Engineer: The target is a NUDIX domain-containing protein from an unclassified Caballeronia: MRVRATVLVVRHDAVLLVRQRGGPWYLPGGEVRHNELVMAAAIRELHEGTGAEASAAAFMWQHVSAQHLHHVFRVAIPADARLFTNPGQGVDEVRWVNIPLLHTMPVTPGTKAILARAAGINGSVGRAPPWANKGFGAGRPADF

The starting design is a 63-residue minibinder: MIVILFDKPSTDFKDEKELLDVYKKIIKFIKKSKLSDKKKKRYMKGTKEIYLDMKEEVRRRNQ

Predicted starting complex, target first:
């Protein structure tokens, strides 16, 4: 099972999500490198995928998805943080998404589960959309 | 890079007093650090944001 550092950045009723073009939305994050602390991976992946620089973090919990053990961190970023896509890291789009609107968009299974558990952050209970996450091309489907 | 960490998940804080005590220790640590004034302000603001979210979660849990 792969270890993933997964980042939850929330403001009011919105959460920061990323995706590849044509793919489902997911929480920023990525695999932990050899000899890398999970916290360091979380901060690095957030910055590489979105350009955002963390100003504080809290470990939240571990979440097991089909292929990953997520270490989930709540992370604060400055109000004036500038967000950038990083196609070289597989991120084509970075967006603040209103949590009540998540049911209208394709979201990876792991991200749906994490956001459902975090639902108390803004008082709303996320409902997984009825659509099923199918594979997105050759190889293993994303379960983030 | 220095990132300020609450050392346990929000579910592990028994009450708001325990959380507040940890928050105060983190703020004191930032204030006494060798960081620039700009970075101290940034980190204290981020810490406060996380603290307020955790405080609300602890408060709801104890209703």
């Amino acid at each position: 099972m792969r270890v993933r550092a997964t980042v939850l950045v929330v403001r009011h009723d919105a959460v920061l999500l990323v995706r590849q073009r044509g793919g489902p939305w997911y929480l920023p994050g990525g695999e932990v490198r050899h000899n890398e602390l999970v916290m360091a991976a979380a901060i690095r992946e957030l910055h590489e995928g979105t350009g955002a620089e963390a100003s504080a973090a809290a470990f939240m919990w571990q979440h097991v998805s089909a292929q990953h053990l997520h270490h989930v961190f709540r992370v604060a970023i400055p109000a004036d943080a500038r967000l950038f896509t990083n196609p070289g890291q597989g991120v084509d789009e970075v967006r603040w998404v209103n949590i009540p609107l998540l049911h209208t968009m394709p979201v990876t299974p792991g991200t749906k589960a994490i956001l459902a558990r975090a639902a108390g952050i803004n008082g709303s209970v996320g409902r997984a959309p009825p659509w099923a996450n199918k594979g997105f091309g050759a190889g293993r489907p994303a379960d983030f | 890079m220095i990132v300020i960490l609450f050392d346990k998940p929000s579910t592990d804080f028994k009450d708001e007093k325990e959380l507040l005590d940890v928050y105060k220790k983190i703020i004191k640590f930032i204030k006494k650090s060798k960081l620039s004034d700009k970075k101290k302000k940034r980190y204290m603001k981020g810490t406060k944001e996380i603290y307020l979210d955790m405080k609300e979660e602890v408060r709801r849990r104890n209703q």

How does it sit on the target?

Analyst: All structures and outcomes here come from computational prediction, and real binding may differ. The binder's N-terminal loop lies along a target strand, with Ile4 and Phe6 making backbone hydrogen bonds to target Ala57. Binder Val3 and Leu5 cover a hydrophobic patch that includes target Met39, Ile43, Ala56 and Ala58. From the binder's second helix, Ile50 rests against target Ala56, Ala57 and Ala76, while Asp53 forms a salt bridge with target Arg74.

Engineer: What does proline in place of Ser10 do in the binder's loop?

Analyst: It is predicted to be advantageous, and this variant becomes the current lead. Serine only grazes target Met60, whereas proline packs against it, and binder Ile4 gains a backbone hydrogen bond to target Ser55. The nonpolar ring probably suits methionine and may also steady the loop.

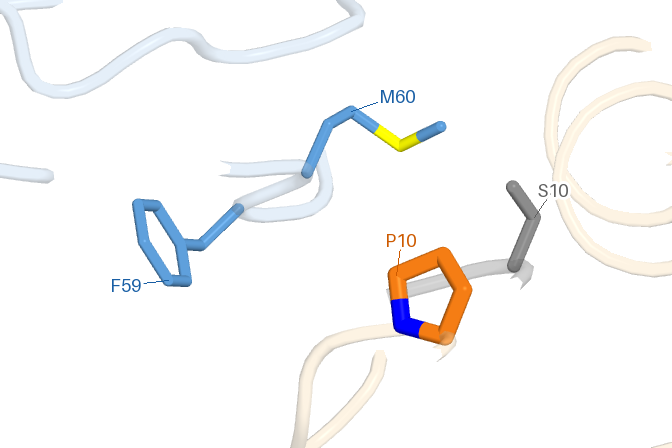
Proline (orange) in place of Ser10 (gray), with target Phe59 and Met60 in blue. Dashes in these pictures mark polar contacts in a single prediction; the text counts only contacts that most of the models share.

Engineer: How about tryptophan in place of Phe6, with phenylalanine in place of Arg60?

Analyst: Predicted binding is weaker, so neither is kept. Tryptophan adds a backbone hydrogen bond to target Phe59, but binder Ile4 loses its contacts with target Ser55 and Ala56. In the second helix, phenylalanine gives up arginine's faint contact with target Gly120. Either mutation could be responsible.

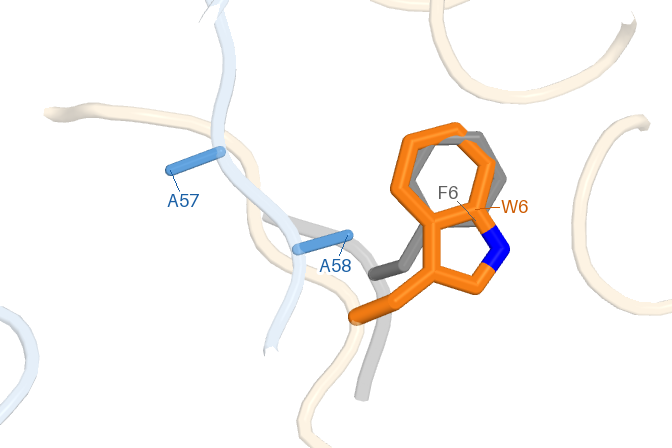
Tryptophan in place of Phe6, beside target Ala57 and Ala58.

Engineer: And glutamate in place of Lys24, in the first helix?

Analyst: That is predicted to be tolerated, with no real change, and the current lead stays. Neither side chain has a lasting contact with the target, which probably explains why reversing the charge matters little.

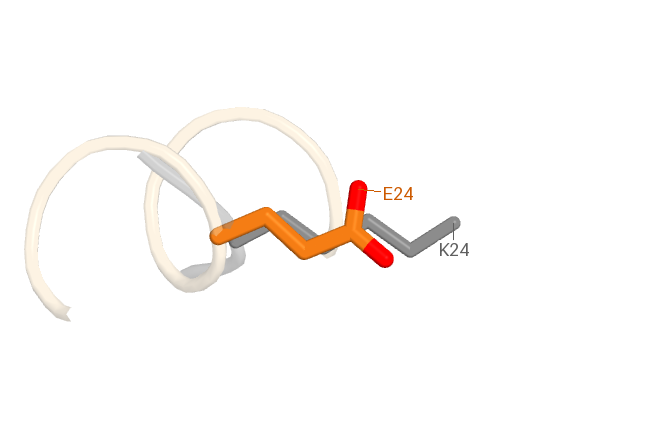
Glutamate in place of Lys24, with no target residue near enough to draw.

Engineer: What happens with serine in place of Asp53 and glutamate in place of Arg60?

Analyst: The pair is a predicted loss. Serine still hydrogen-bonds to target Arg74 but cannot form the salt bridge, and glutamate loses the marginal contact with target Gly120. The missing charge pair seems the likelier cause, though the two mutations are not separated.

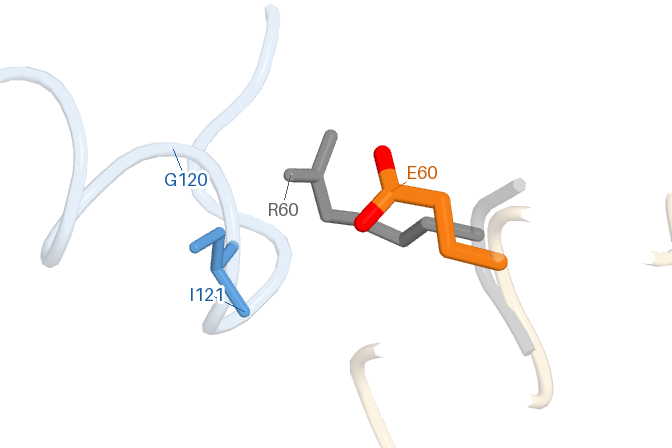
Glutamate in place of Arg60, near target Gly120 and Ile121.

Engineer: Suppose the second helix has lysine in place of Glu49 and alanine in place of Asp53.

Analyst: That is predicted to be severely damaging, and the binder has no reliable placement. In the current lead, Asp53 pairs with target Arg74 and Glu49 lies close to it. Removing both acids and adding a positive charge may turn attraction into repulsion.

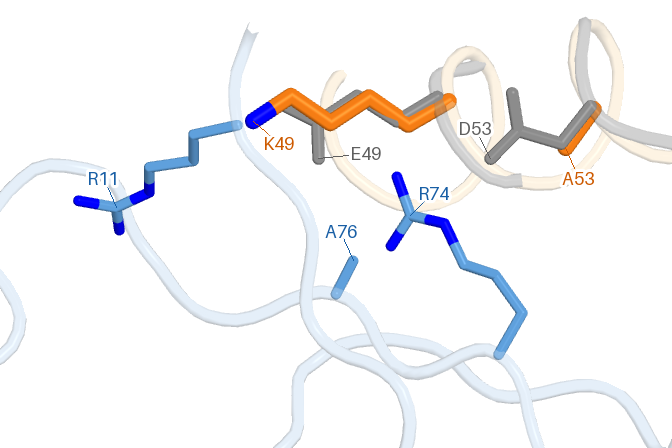
Lysine in place of Glu49 and alanine in place of Asp53, overlaid on the earlier pose near target Arg11, Arg74 and Ala76.

Engineer: What about aspartate in place of Thr47, in the same helix?

Analyst: This variant is predicted to bind far more weakly, with its position left uncertain. Threonine only brushes target Ala56, so there is little contact to lose. More plausibly, a charged group is costly beside that nonpolar surface, where it would shed water without finding a partner.

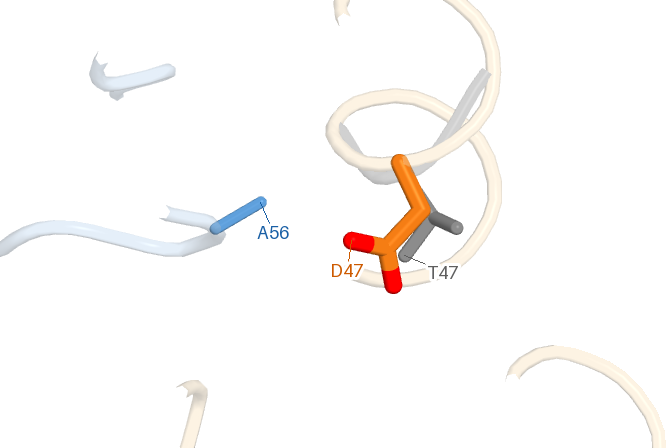
Aspartate in place of Thr47, next to target Ala56.

Engineer: How does glutamine in place of Glu57 fare?

Analyst: Predicted binding is about the same, and the mutation is not carried forward. This helix position trades a salt bridge with target Arg117 for packing against target Ile121, while some contacts elsewhere drop away. That particular salt bridge appears dispensable.

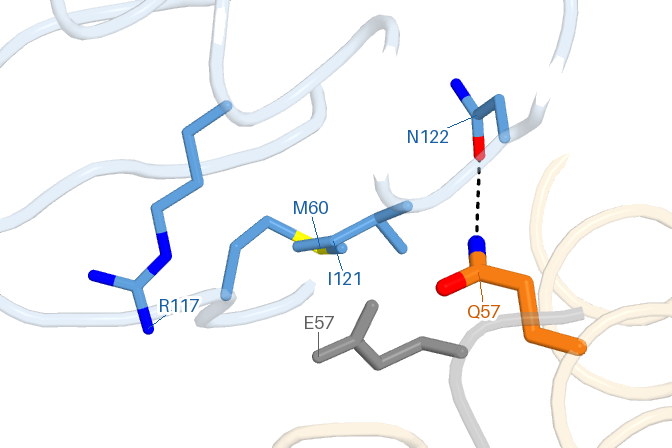
Glutamine in place of Glu57, with target Met60, Arg117, Ile121 and Asn122.

Engineer: And leucine in place of Val3, together with tyrosine in place of Glu49?

Analyst: Together they are predicted to be damaging. Leucine reaches target Met39 but leaves Ala54, and binder Ile4 loses its hold on target Ser55 and Ala56. Tyrosine lies against target Arg74, hydrogen-bonding to it and to the backbone of target Val10. The disturbance along the strand may outweigh these additions, but neither mutation can be singled out.

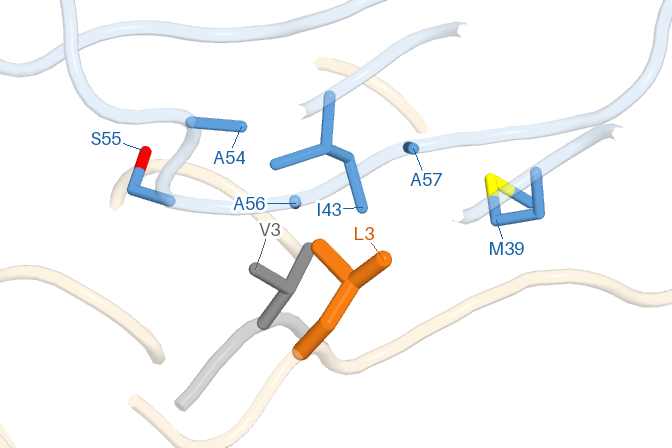
Leucine in place of Val3, among target Met39, Ile43, Ala54 and Ala56.

Engineer: What does glutamate in place of Asp53 do?

Analyst: It brings a predicted gain and joins Pro10 in the current lead. The salt bridge with target Arg74 remains, and the longer side chain also touches and hydrogen-bonds to target Ser124. The loop's backbone bonding shifts too, gaining target Phe59 and losing Ser55. Extra reach with the same charge is a plausible reason.

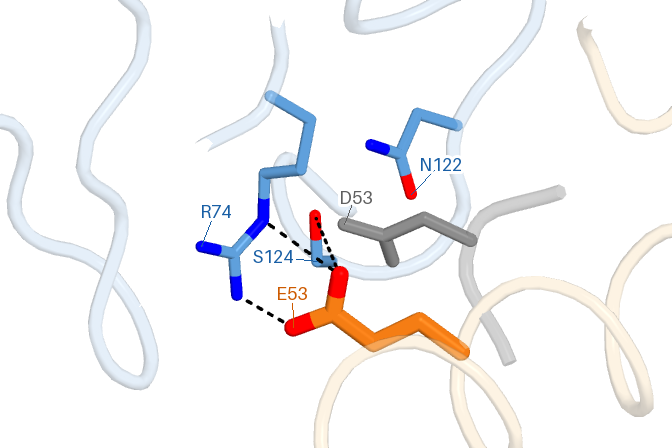
Glutamate in place of Asp53, with target Arg74, Asn122 and Ser124.

Engineer: What about leucine in place of Ile4 and threonine in place of the binder's Glu53?

Analyst: The variant is predicted to bind more weakly. Leucine preserves the backbone bond to target Ala57. Threonine packs against target Arg74 and hydrogen-bonds to it, but loses the salt bridge and the reach to target Ser124. That points to the lost acid, without excluding a cost from leucine.

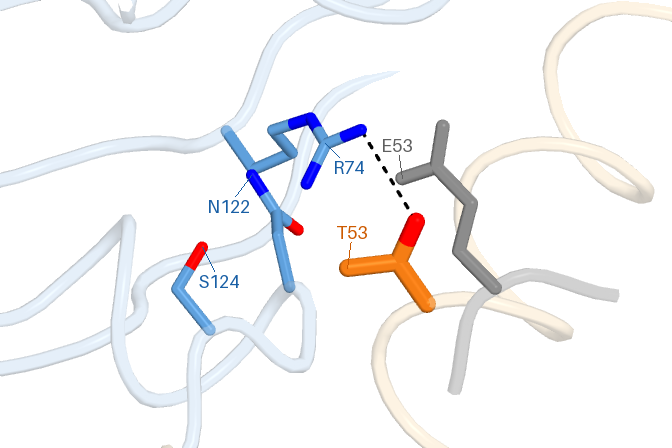
Threonine in place of binder Glu53, with target Arg74, Asn122 and Ser124.

Engineer: How does the loop respond to serine in place of Met1 and proline in place of Ile4?

Analyst: Predicted binding is much stronger, and both mutations enter the current lead. Serine gives up methionine's contact with target Ile43. Proline keeps the backbone bond to target Ala57 and adds packing against Ala56, while binder Val3 gains contact with target Ala54. Proline may hold the loop in a shape that fits the strand, although the credit belongs to the pair.

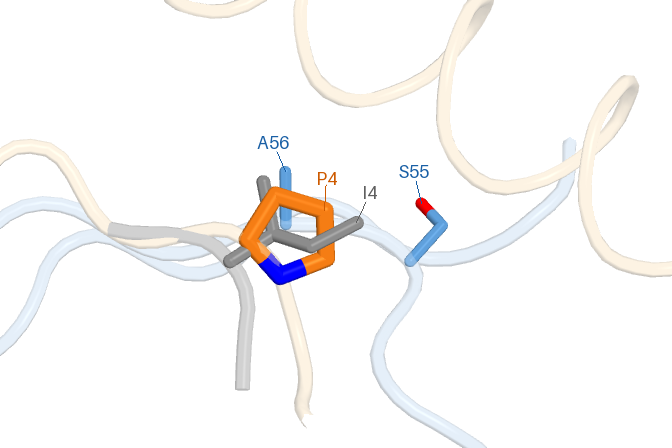
Proline in place of Ile4, beside target Ser55 and Ala56.

Engineer: And phenylalanine in place of Pro9, with valine in place of Ile50?

Analyst: That is a large predicted loss. Phenylalanine loses proline's contact with target Met60, and the shorter valine retains target Ala56 but not Ala57 or Ala76. The binder shifts, with Ile2 taking over the patch that Val3 covers in the current lead. Either or both of the replaced residues may help set the alignment.

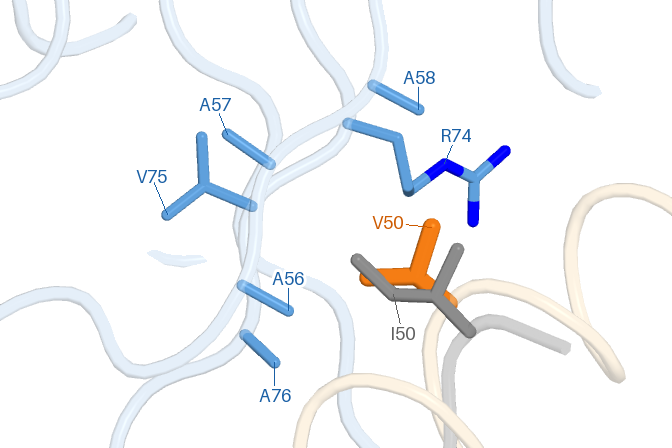
Valine in place of Ile50, with target Ala56, Ala57, Arg74 and Ala76.

Engineer: What follows from histidine in place of Phe6 and leucine in place of binder Glu53?

Analyst: Predicted binding is far weaker, and no dependable arrangement emerges. Histidine is more polar than the phenylalanine that covers target Ala58, and leucine cannot pair with the charge of target Arg74. The loop and helix may therefore both lose their footing.

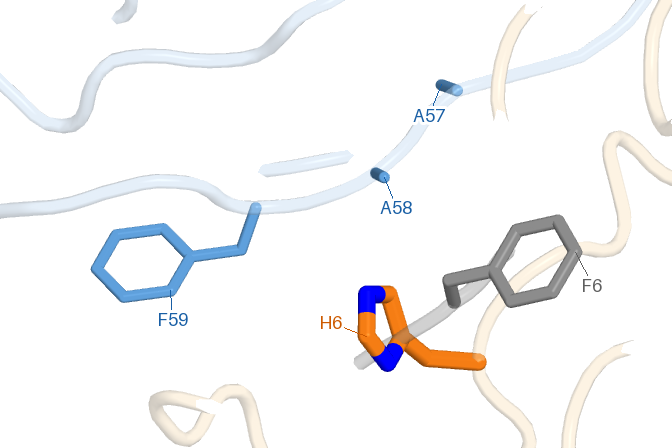
Histidine in place of Phe6, near target Ala57, Ala58 and Phe59.

Engineer: How about arginine in place of Val3 and serine in place of binder Glu53?

Analyst: They are predicted to be very damaging. Arginine contacts target Met39 and Ile43 but leaves Ala54 and Ala56. Both it and binder Lys39 form salt bridges with the target's own Glu53. Meanwhile, target Arg74 loses its salt bridges to binder positions 49 and 53, receiving a hydrogen bond from serine instead. The new charge pairs apparently cannot make up for what is lost.

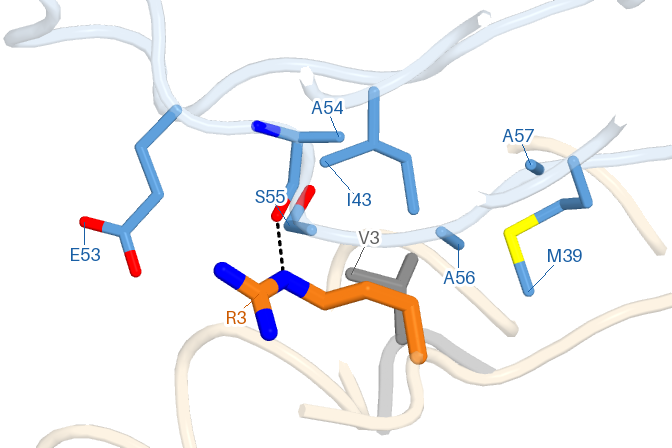
Arginine in place of Val3, with target Met39, Ile43, Glu53, Ala54 and Ala56.

Engineer: What happens with aspartate in place of Pro4 and histidine in place of Glu49?

Analyst: The predicted loss is large, and the binder cannot be placed with confidence. In the current lead, Pro4 sits against target Ala56 and Glu49 forms a salt bridge with target Arg74. Putting a charge by the alanine, freeing the loop or removing the helix's acid could each contribute.

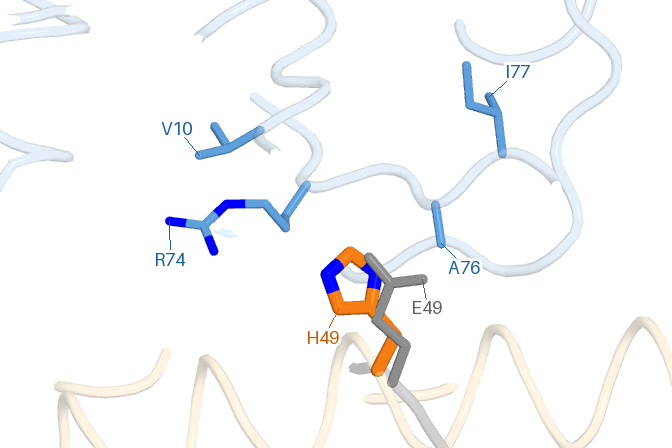
Histidine in place of Glu49, near target Val10, Arg74, Ala76 and Ile77.

Engineer: And tryptophan in place of Phe6 on its own?

Analyst: It is predicted to bind more weakly. Tryptophan keeps the backbone bonds to target Ala57 and Phe59 and the packing against Ala58. Elsewhere, binder Pro4 loses target Ala56 while binder Ile50 gains target Ala58. The larger ring may nudge the loop, but the contacts give no clear explanation.

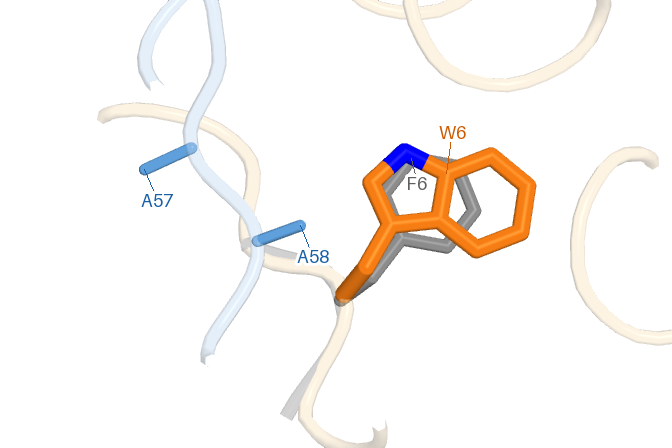
Tryptophan in place of Phe6, with target Ala57 and Ala58.

Engineer: What about tryptophan in place of Ile50?

Analyst: That mutation is predicted to be highly damaging, leaving no trustworthy pose. Isoleucine fits against target Ala56, Ala57 and Ala76. Tryptophan is probably too bulky to let the helix lie so close to this surface.

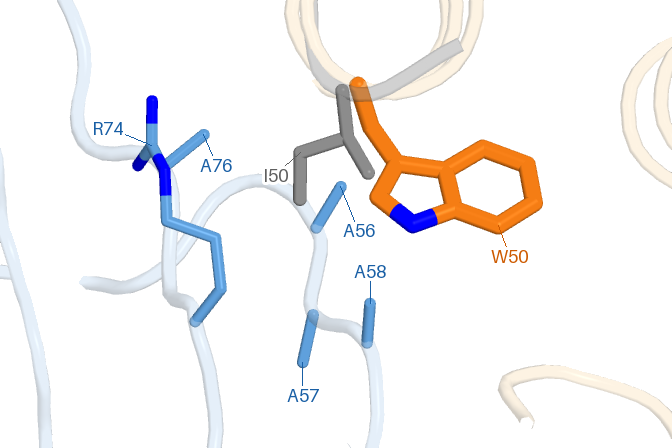
Tryptophan in place of Ile50, overlaid on the earlier pose by target Ala56, Ala57, Ala58, Arg74 and Ala76.

Engineer: Which design comes out best overall?

Analyst: The current lead, which is predicted to bind much more tightly than the starting design: SIVPLFDKPPTDFKDEKELLDVYKKIIKFIKKSKLSDKKKKRYMKGTKEIYLEMKEEVRRRNQ

It carries serine in place of Met1, proline in place of Ile4, proline in place of Ser10 and glutamate in place of Asp53, and its interface is predicted with confidence.

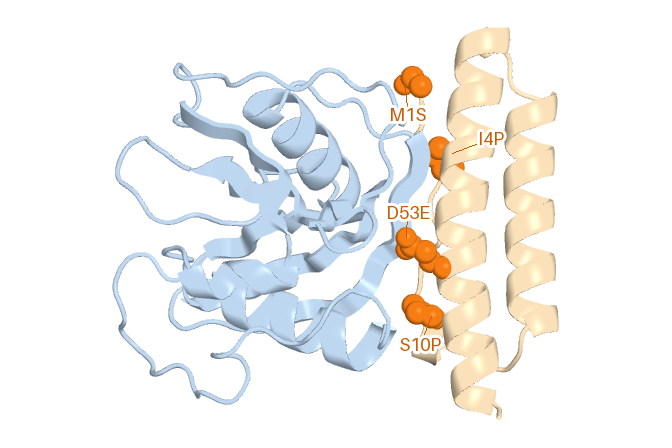
The final complex, with the target pale blue, the binder pale orange and the side chains that differ from the start as orange spheres.

Engineer: So what does this target want from a binder?

Analyst: The predictions favor a loop that pairs with the target's alanine-rich strand, with binder positions 4 and 6 making backbone bonds to target Ala57 and position 6 also to Phe59. Nonpolar side chains surround those bonds: Val3 against target Ile43, Ala54 and Ala56, Leu5 against target Met39 and Phe73, and Phe6 over target Ala58. Proline suits binder position 4, at least alongside Ser1, and positions 9 and 10 beside target Met60.

On the second helix, they favor a medium-sized hydrophobic residue, Ile50, over the target's alanines, and acids at positions 49 and 53 facing target Arg74, with glutamate preferred to aspartate at 53. Every variant that removes either acid is a predicted loss, though each also carries another mutation. Binder positions 24 and 57 appear more forgiving.

The predictions argue against tryptophan at binder position 6 or 50 and aspartate at 47. Less certainly, since the evidence comes from paired mutations, they also disfavor charged side chains at positions 3 and 4, where the loop meets the target's nonpolar surface.